Biochemist: What surface of the target does the binder cover?

Structural biologist: Mainly a patch of beta strands, with neighbouring loops and the edge of a helix, on a PilZ domain-containing protein from an Acidobacteriota bacterium. The binder is a nanobody. The structures and outcomes we discuss are all model predictions, untested by experiment.

Biochemist: Here are the sequences, numbered sequentially along each chain rather than by an antibody scheme.

Target: MTAPAPKRSSRSRRRFPRYQLDIRIVVHVFRAGVNSTVWGRSTVIGQEGIGGTLTGDLEVGEVVGLEFTLPLSRQPTKLRAIVRYKNGFQYGLEFLAMDAMQREAIRRACGILPLSS

Starting nanobody: QVQLQESGGGLVQPGGSLRLSCAASGRTFSTYEMGWFRQAPGKGREFVASIIKNGRHTDYTDSVKGRFTISRDNAKNTMYLQMNNLKPEDTATYYCARIKPGVFTLPASSVDHWGQGTQVTVSS

Folding the sequences together gives this model.
Amino acid sequence: MTAPAPKRSSRSRRRFPRYQLDIRIVVHVFRAGVNSTVWGRSTVIGQEGIGGTLTGDLEVGEVVGLEFTLPLSRQPTKLRAIVRYKNGFQYGLEFLAMDAMQREAIRRACGILPLSS
Amino acid sequence: QVQLQESGGGLVQPGGSLRLSCAASGRTFSTYEMGWFRQAPGKGREFVASIIKNGRHTDYTDSVKGRFTISRDNAKNTMYLQMNNLKPEDTATYYCARIKPGVFTLPASSVDHWGQGTQVTVSS
């Protein structure tokens, strides 16, 4: 059984399509040399961000290290992201300062994923 | 080749303020995330602040949040660090840095080009 499609918020400002993606995500919170880890699963991905459910508590505006393995990739994608919204355990994260290979990996994955409603 | 040149360091009393500038040569400044790192005696270079290419997001190490403000003027190829309420613990050589795209965290190894450094000394 597939997970339900993520609900669009009336507050969404995204201009790019979102795609359904259910993968493990790891969020690394780095403060003054101390790492902590927040775990979760994605529900949606687009060219500029990823949404999902996390088991920890992050703040809107917080910059984190985000790690996940995309379809069609053999290696984890590791990049910085910023928390853009939080609703209970549901989070939206925007990718920061990607290189060309990271952008391409996301584009390729999105090309084989079902469009989110 | 890019060159980065810091200015604005000096000696200041605790509680004082300084404004650092970083002038960049070449045409790559506006396309890169930029940052400030600092090195206290006997320690490695540590992240202080960063600013993405369009200036819309900044990041700071915890010890300077609320006191330091990073900014950039892409038309002038210049980055700034406004340092307020300076403490003796802020004493260090401050380095302008160009940050590699696609990095996961901001250790010194995330930097692909460094400035020469400017000394900030906070002393009674």
């Amino acid at each position: 059984m597939t997970a339900p499609a993520p609900k669009r918020s009336s507050r969404s400002r995204r201009r790019f399509p979102r795609y359904q993606l259910d993968i493990r995500i790891v969020v690394h919170v780095f403060r003054a040399g101390v790492n902590s880890t927040v775990w979760g699963r994605s529900t949606v991905i687009g060219q500029e961000g990823i949404g999902g459910t996390l088991t920890g508590d992050l703040e809107v505006g917080e910059v984190v290290g985000l790690e996940f393995t995309l379809p069609l990739s053999r290696q984890p994608t590791k990049l910085r992201a910023i928390v853009r919204y939080k609703n209970g355990f549901q989070y939206g994260l925007e990718f920061l300062a990607m290189d060309a290979m990271q952008r391409e990996a996301i584009r390729r994955a999105c090309g084989i994923l079902p469009l989110s409603s | 080749q890019v060159q980065l040149q810091e200015s604005g360091g000096g000696l200041v009393q605790p509680g004082g303020s300084l404004r650092l500038s970083c002038a960049a040569s070449g045409r790559t400044f506006s396309t890169y995330e930029m940052g400030w790192f600092r090195q206290a005696p006997g320690k490695g270079r540590e992240f202080v602040a960063s600013i993405i290419k369009n200036g819309r997001h900044t990041d700071y190490t915890d010890s300077v949040k609320g006191r330091f403000t990073i900014s950039r003027d892409n038309a002038k190829n210049t980055m700034y660090l406004q340092m307020n309420n300076l403490k003796p613990e802020d004493t260090a050589t401050y380095y302008c840095a160009r940050i590699k795209p696609g990095v996961f965290t901001l250790p010194a190894s995330s930097v692909d080009h460094w400035g020469q450094g400017t000394q900030v000394t906070v002393s009674s």

How do they meet?

Structural biologist: In the nanobody's CDR1, Glu33 forms a salt bridge with target Arg80. In CDR2, His57 rests against target Val63 and Ile82. CDR3 supplies the rest: Pro101 touches target Asp99, Gly102 hydrogen-bonds to Ala97 and Gln102, Phe104 lies against His28, Gly65, Leu66, Lys78 and Leu79, and Leu106 leans on Arg80. This is our working design. Each mutant is built on the working design and replaces it only by improving on it.

Biochemist: What does Gly102Leu do in CDR3?

Structural biologist: It underperforms in silico, and no reliable binding pose emerges. Glycine's backbone bonds to the backbone of target Ala97 and to Gln102. Such a close approach probably leaves little room for a side chain, or needs backbone angles that glycine adopts most easily.

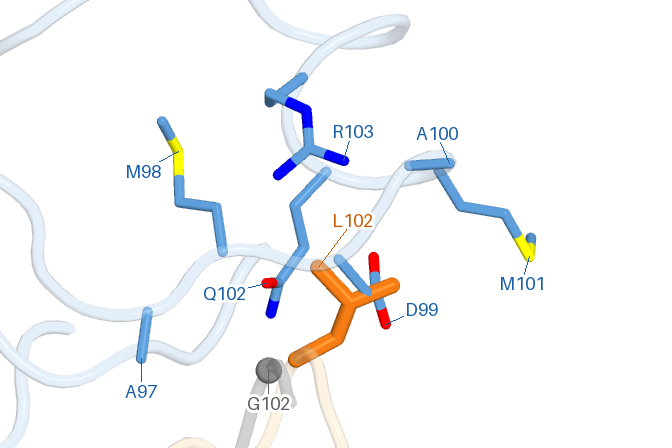
Gly102Leu laid onto the earlier pose near target Ala97 and Gln102, with the old residue gray, the new orange and the target's residues blue. Throughout, dashed lines are the polar contacts of just the one model drawn; a bond that most other predictions lack is treated as absent in the text.

Biochemist: And Glu33Asn + Phe104Tyr?

Structural biologist: That mutant is expected to be a weaker binder, and its placement is uncertain. Asparagine lacks the charge that pairs with target Arg80, while tyrosine adds a hydroxyl to a ring already surrounded by target residues. Either could be responsible.

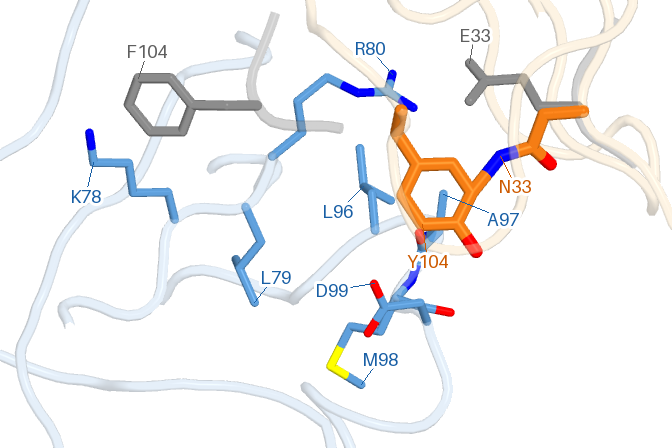
Glu33Asn + Phe104Tyr laid onto the earlier pose near target Lys78, Leu79 and Arg80.

Biochemist: How does Leu106Lys fare?

Structural biologist: It underperforms in silico, again without a trustworthy pose. Leucine offers target Arg80 a neutral, greasy surface. Lysine would bring a positive charge beside another, so repulsion is a plausible cause.

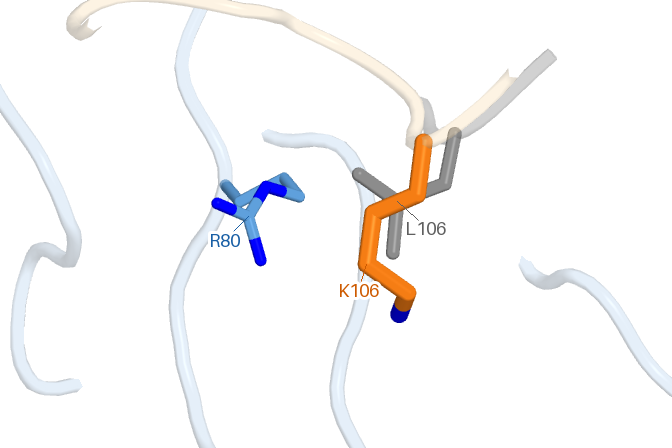
Leu106Lys beside target Arg80.

Biochemist: What about His57Ile + Asp59Glu, in CDR2?

Structural biologist: This pair outperforms the start in silico and becomes the working design. Where histidine meets target Val63 and Ile82, isoleucine meets Ile82 and Leu96, a sensible match of aliphatic side chains. Asp59 only grazes Val63, but glutamate, one carbon longer, settles against it and forms a salt bridge with Arg80. Both changes look useful, though their shares can't be separated.

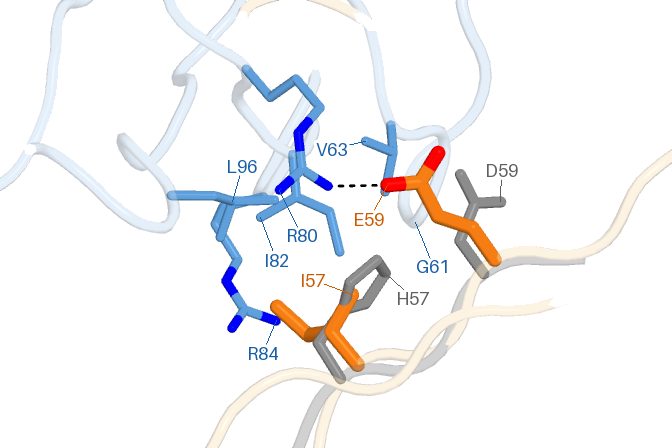
His57Ile + Asp59Glu among target Val63, Arg80, Ile82 and Leu96.

Biochemist: What comes of Tyr32Ala + Leu106Ile?

Structural biologist: The prediction is about level, so neither is kept. Position 32, in CDR1, has no lasting target contact with either side chain, and isoleucine takes over leucine's contact with target Arg80. Elsewhere, framework Asp62 gains a contact with target Ala32, and nanobody Val103 a backbone hydrogen bond to Arg80, without net benefit.

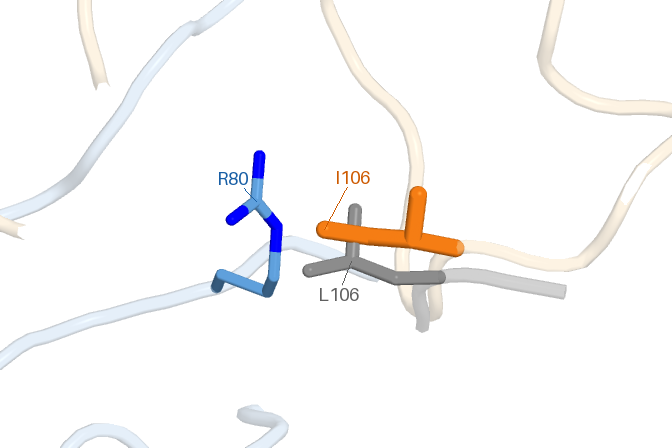
Leu106Ile beside target Arg80.

Biochemist: Suppose we take Glu33Phe + Phe104Met.

Structural biologist: A much weaker binder is expected, with no dependable docking arrangement. The mutant gives up one acidic partner of target Arg80 and trades the flat ring at 104 for a flexible chain. As before, these positions change together, so the blame stays unassigned.

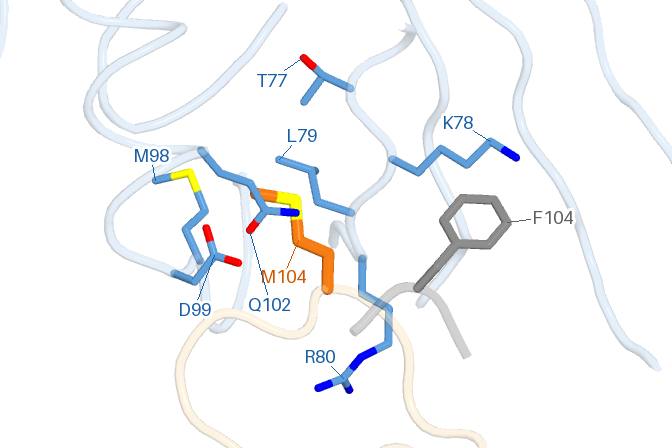
Phe104Met laid onto the earlier pose near target Lys78, Leu79 and Arg80.

Biochemist: And Pro107Ile, further along CDR3?

Structural biologist: It outperforms the working design in silico and is carried forward. Neither proline nor isoleucine holds a steady contact with the target, but nanobody Val103 gains a backbone hydrogen bond to target Arg80. Removing proline's constraint may let the loop settle better. That bond also appears with Tyr32Ala + Leu106Ile, which brings no gain, so it may not be the whole explanation.

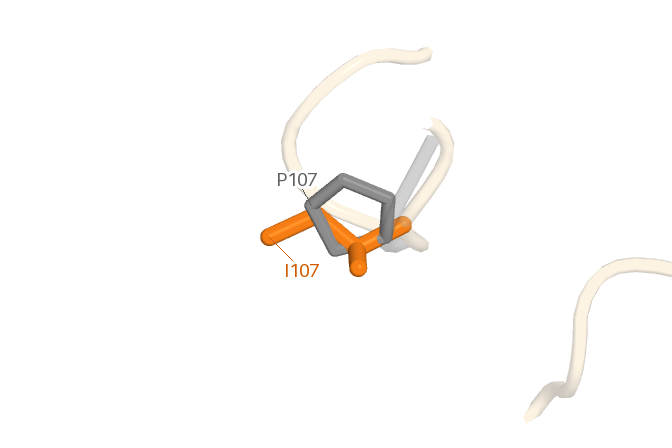
Pro107Ile, with no target residue close enough to be drawn.

Biochemist: Where does Ile57Thr + Pro101Ser land?

Structural biologist: Roughly even in silico, and the working design stands. Threonine keeps the contact with target Leu96 but loses Ile82, while serine touches target Asp99 just as proline does. Both positions seem to tolerate a small polar residue, at least in combination.

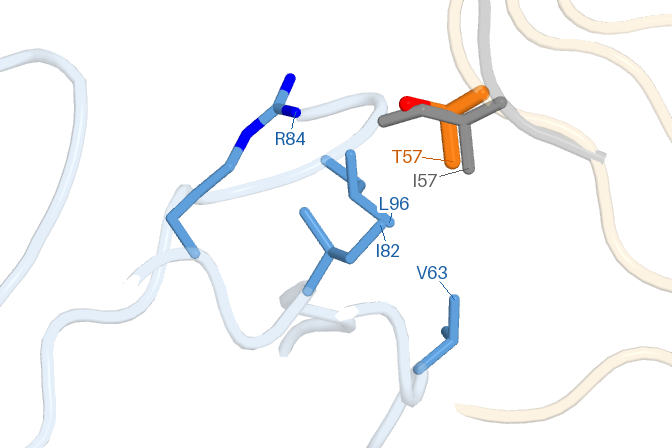
Ile57Thr near target Val63, Ile82 and Leu96.

Biochemist: What happens with Leu106Phe?

Structural biologist: It underperforms badly in silico. The pose shifts, and position 106 leaves target Arg80 to lie against Phe30, with a backbone hydrogen bond to Asn35. Nanobody Phe47 now touches Phe30, and Ile52 and Ile57 touch Arg80. But Ile57 loses Ile82, and Glu59 loses both Val63 and its salt bridge. The ring seems too bulky for the original arrangement, and the new contacts apparently don't compensate.

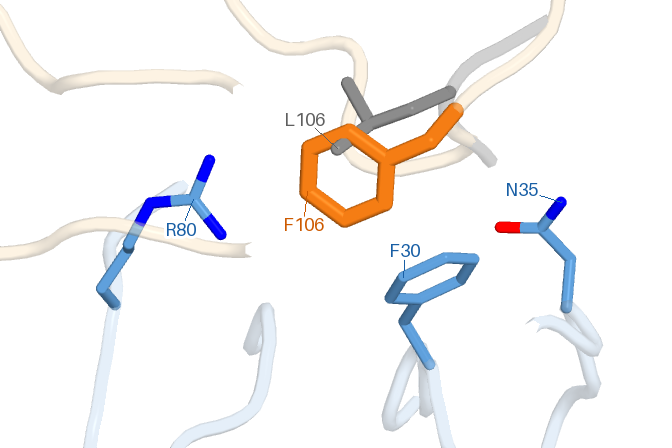
Leu106Phe near target Phe30, Asn35 and Arg80, with the old binder laid onto the new pose.

Biochemist: How about Pro101His + Val103Ala?

Structural biologist: The expectation is a weaker binder. Histidine still touches target Asp99, and alanine keeps the backbone hydrogen bond to Arg80, so the contacts don't explain the decline. A change in the loop's preferred shape is one possibility.

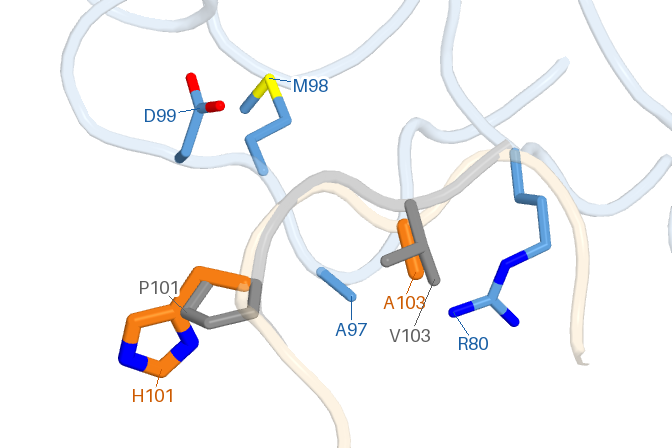
Pro101His + Val103Ala near target Arg80 and Asp99.

Biochemist: And Val103Tyr on its own?

Structural biologist: That underperforms by a wide margin in silico, with no convincing pose. Valine's link to target Arg80 runs through its backbone, which tyrosine could equally supply. I suspect the large ring crowds the interface or distorts the loop.

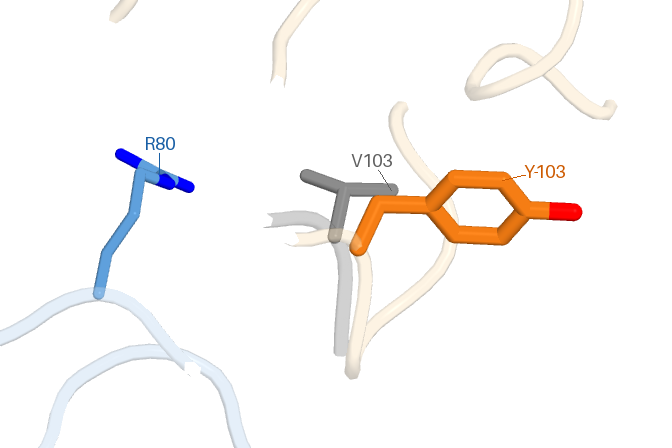
Val103Tyr beside target Arg80.

Biochemist: What does Ile57Leu do?

Structural biologist: It is expected to be a far weaker binder. Leucine retains target Ile82 and Leu96 and even adds Val63, yet nanobody Val103 loses its hydrogen bond to Arg80. The local contacts don't account for so large a drop. Isoleucine and the tolerated threonine both branch at the beta carbon, so shape may matter here more than greasiness.

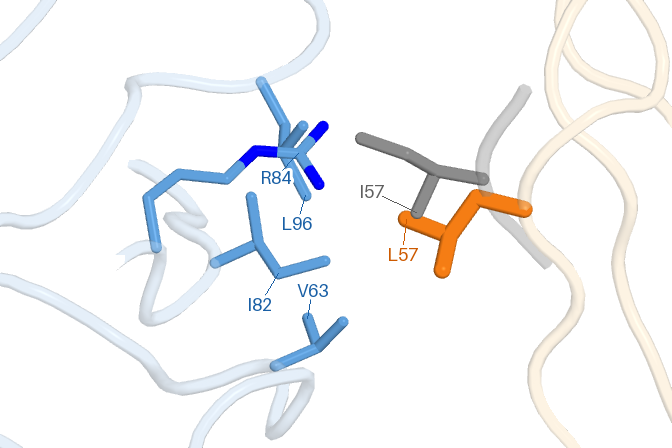
Ile57Leu among target Val63, Ile82 and Leu96.

Biochemist: What of Gly102Thr + Val103Leu?

Structural biologist: In silico it underperforms heavily and can't be placed with confidence. The original residues make backbone hydrogen bonds to target Ala97, Gln102 and Arg80, and both replacements add bulk. The result echoes Gly102Leu, although the change at 103 may contribute.

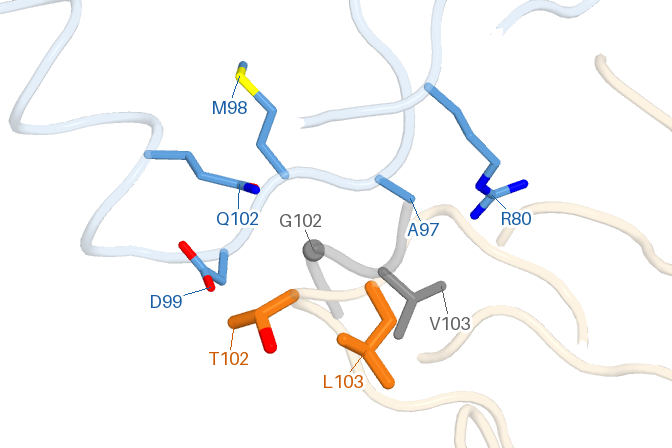
Gly102Thr + Val103Leu laid onto the earlier pose near target Arg80, Ala97 and Gln102.

Biochemist: How does Thr105Arg + Leu106Ile compare?

Structural biologist: It is expected to be a stronger binder, and both mutations join the working design. Threonine only brushes target Phe30, whereas arginine lies against it. Its long chain and flat, charged tip suit an aromatic ring. Isoleucine preserves the contact with target Arg80. Since Leu106Ile brings no gain in its earlier pairing, Arg105 is the likelier contributor, but it is never tried alone.

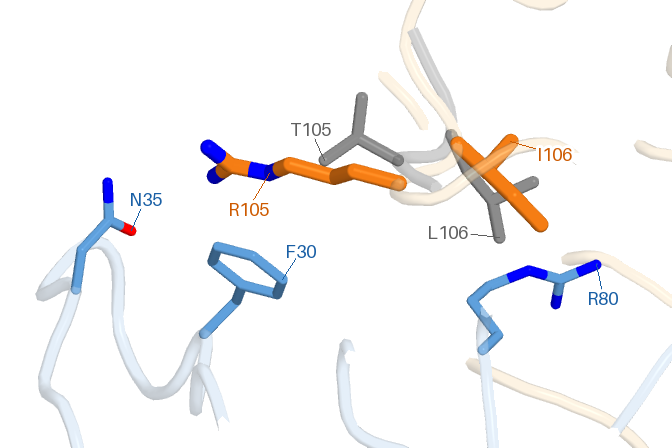
Thr105Arg + Leu106Ile near target Phe30, Asn35 and Arg80.

Biochemist: And Gly102Phe + Phe104Met?

Structural biologist: This mutant underperforms sharply in silico, leaving the pose unresolved. It puts a ring where glycine approaches target Ala97 and Gln102, and removes the one that lies against His28 and its neighbours. Crowding at 102 could be enough, so we learn little about methionine itself.

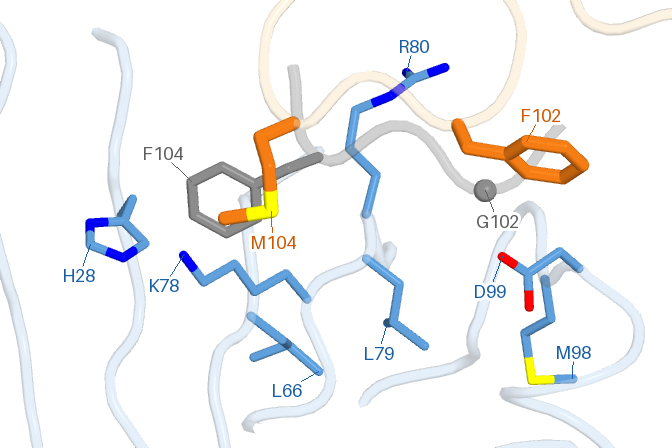
Gly102Phe + Phe104Met laid onto the earlier pose near target His28, Lys78, Met98 and Asp99.

Biochemist: What is the result for Glu59Asp + Phe104Leu?

Structural biologist: Predicted binding is essentially unchanged, and the pair isn't adopted. Aspartate keeps target Val63 but loses the salt bridge to Arg80. Leucine holds His28, Gly65, Leu66 and Lys78, missing only Leu79. Meanwhile nanobody Val103 gains a backbone-to-backbone hydrogen bond with Arg80, which may offset the losses. In this setting, neither that salt bridge nor an aromatic ring at 104 looks indispensable.

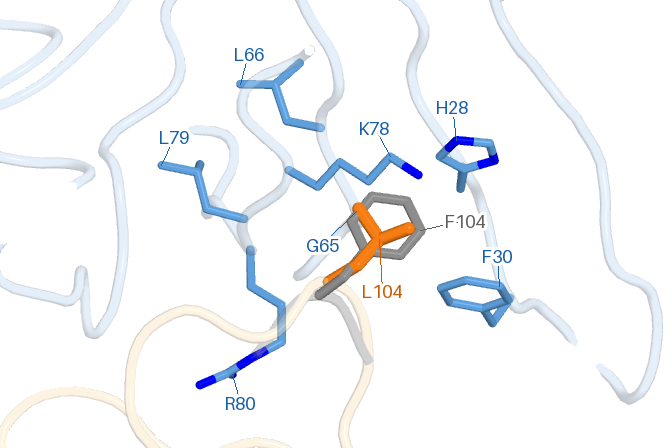
Phe104Leu among target His28, Gly65, Leu66, Lys78 and Leu79.

Biochemist: What about Phe104Trp + Arg105Ser?

Structural biologist: We should expect a much weaker binder. Tryptophan keeps target His28, Gly65, Lys78 and Leu79 but loses Leu66, perhaps because the larger ring sits less deeply. Serine gives up Phe30 and only skims Arg80. Either change could account for the drop.

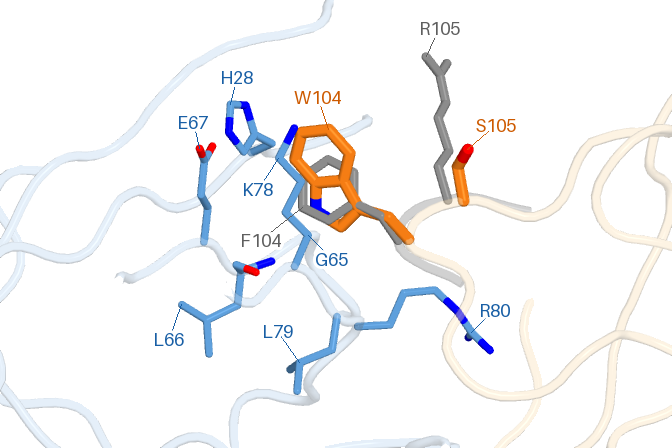
Phe104Trp + Arg105Ser near target His28, Leu66, Lys78 and Arg80.

Biochemist: And Gly102Val + Ile106Asp?

Structural biologist: It underperforms severely in silico, with no credible pose. Valine adds a branched side chain where glycine bonds to target Ala97 and Gln102. Aspartate might seem a good partner for target Arg80, but it removes isoleucine's nonpolar contact, and any benefit could be masked by the change at 102.

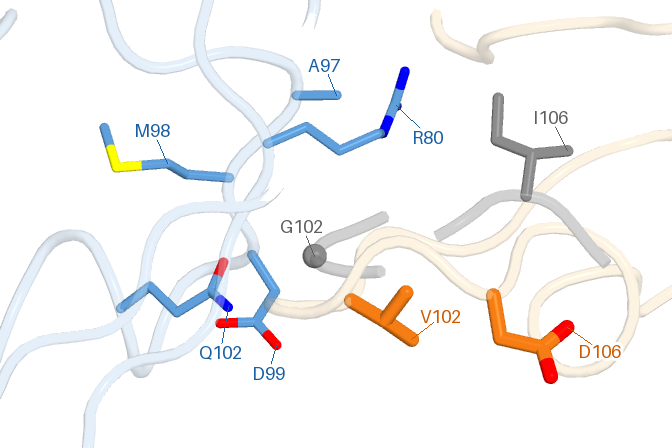
Gly102Val + Ile106Asp laid onto the earlier pose near target Arg80, Ala97 and Gln102.

Biochemist: Which design comes out best overall?

Structural biologist: The one carrying His57Ile + Asp59Glu + Thr105Arg + Leu106Ile + Pro107Ile. It far outperforms the start in silico, and its interface is confidently predicted. Framework Asp62 also touches target Ala32 and hydrogen-bonds to its backbone, while the Val103 bond is not among the steady contacts.

Final nanobody: QVQLQESGGGLVQPGGSLRLSCAASGRTFSTYEMGWFRQAPGKGREFVASIIKNGRITEYTDSVKGRFTISRDNAKNTMYLQMNNLKPEDTATYYCARIKPGVFRIIASSVDHWGQGTQVTVSS

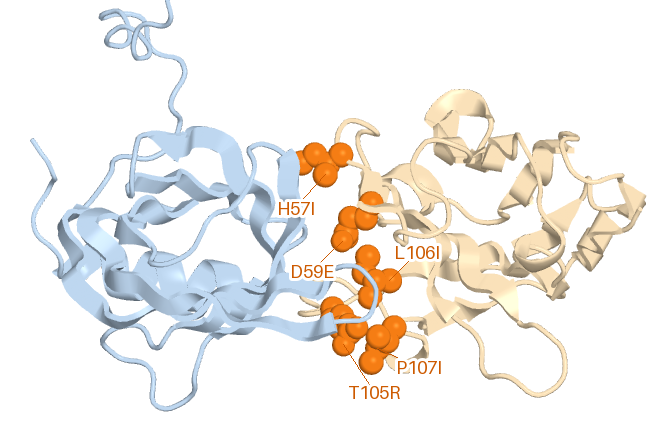
The final complex, with the target pale blue, the binder pale orange and side chains that differ from the start as orange spheres.

Biochemist: So what does this target want from a binder?

Structural biologist: The predictions favor surrounding target Arg80 with acidic and aliphatic partners: nanobody Glu33 and Glu59, although aspartate can serve at 59, and isoleucine or leucine at 106. They favor glycine at 102 for the close approach to target Ala97 and Gln102, and phenylalanine, or possibly leucine, at 104 for the patch around His28 and Leu66. Isoleucine at 57 suits target Ile82 and Leu96, and arginine at 105 appears to suit Phe30. Behind the interface, valine at 103 and isoleucine at 107 may help shape the loop.

They disfavor every replacement tried for Gly102, as well as leucine at 57, tyrosine at 103, and lysine or phenylalanine at 106. Losing Glu33, or putting tyrosine, methionine or tryptophan at 104, also deserves caution, though that evidence comes only from paired mutations.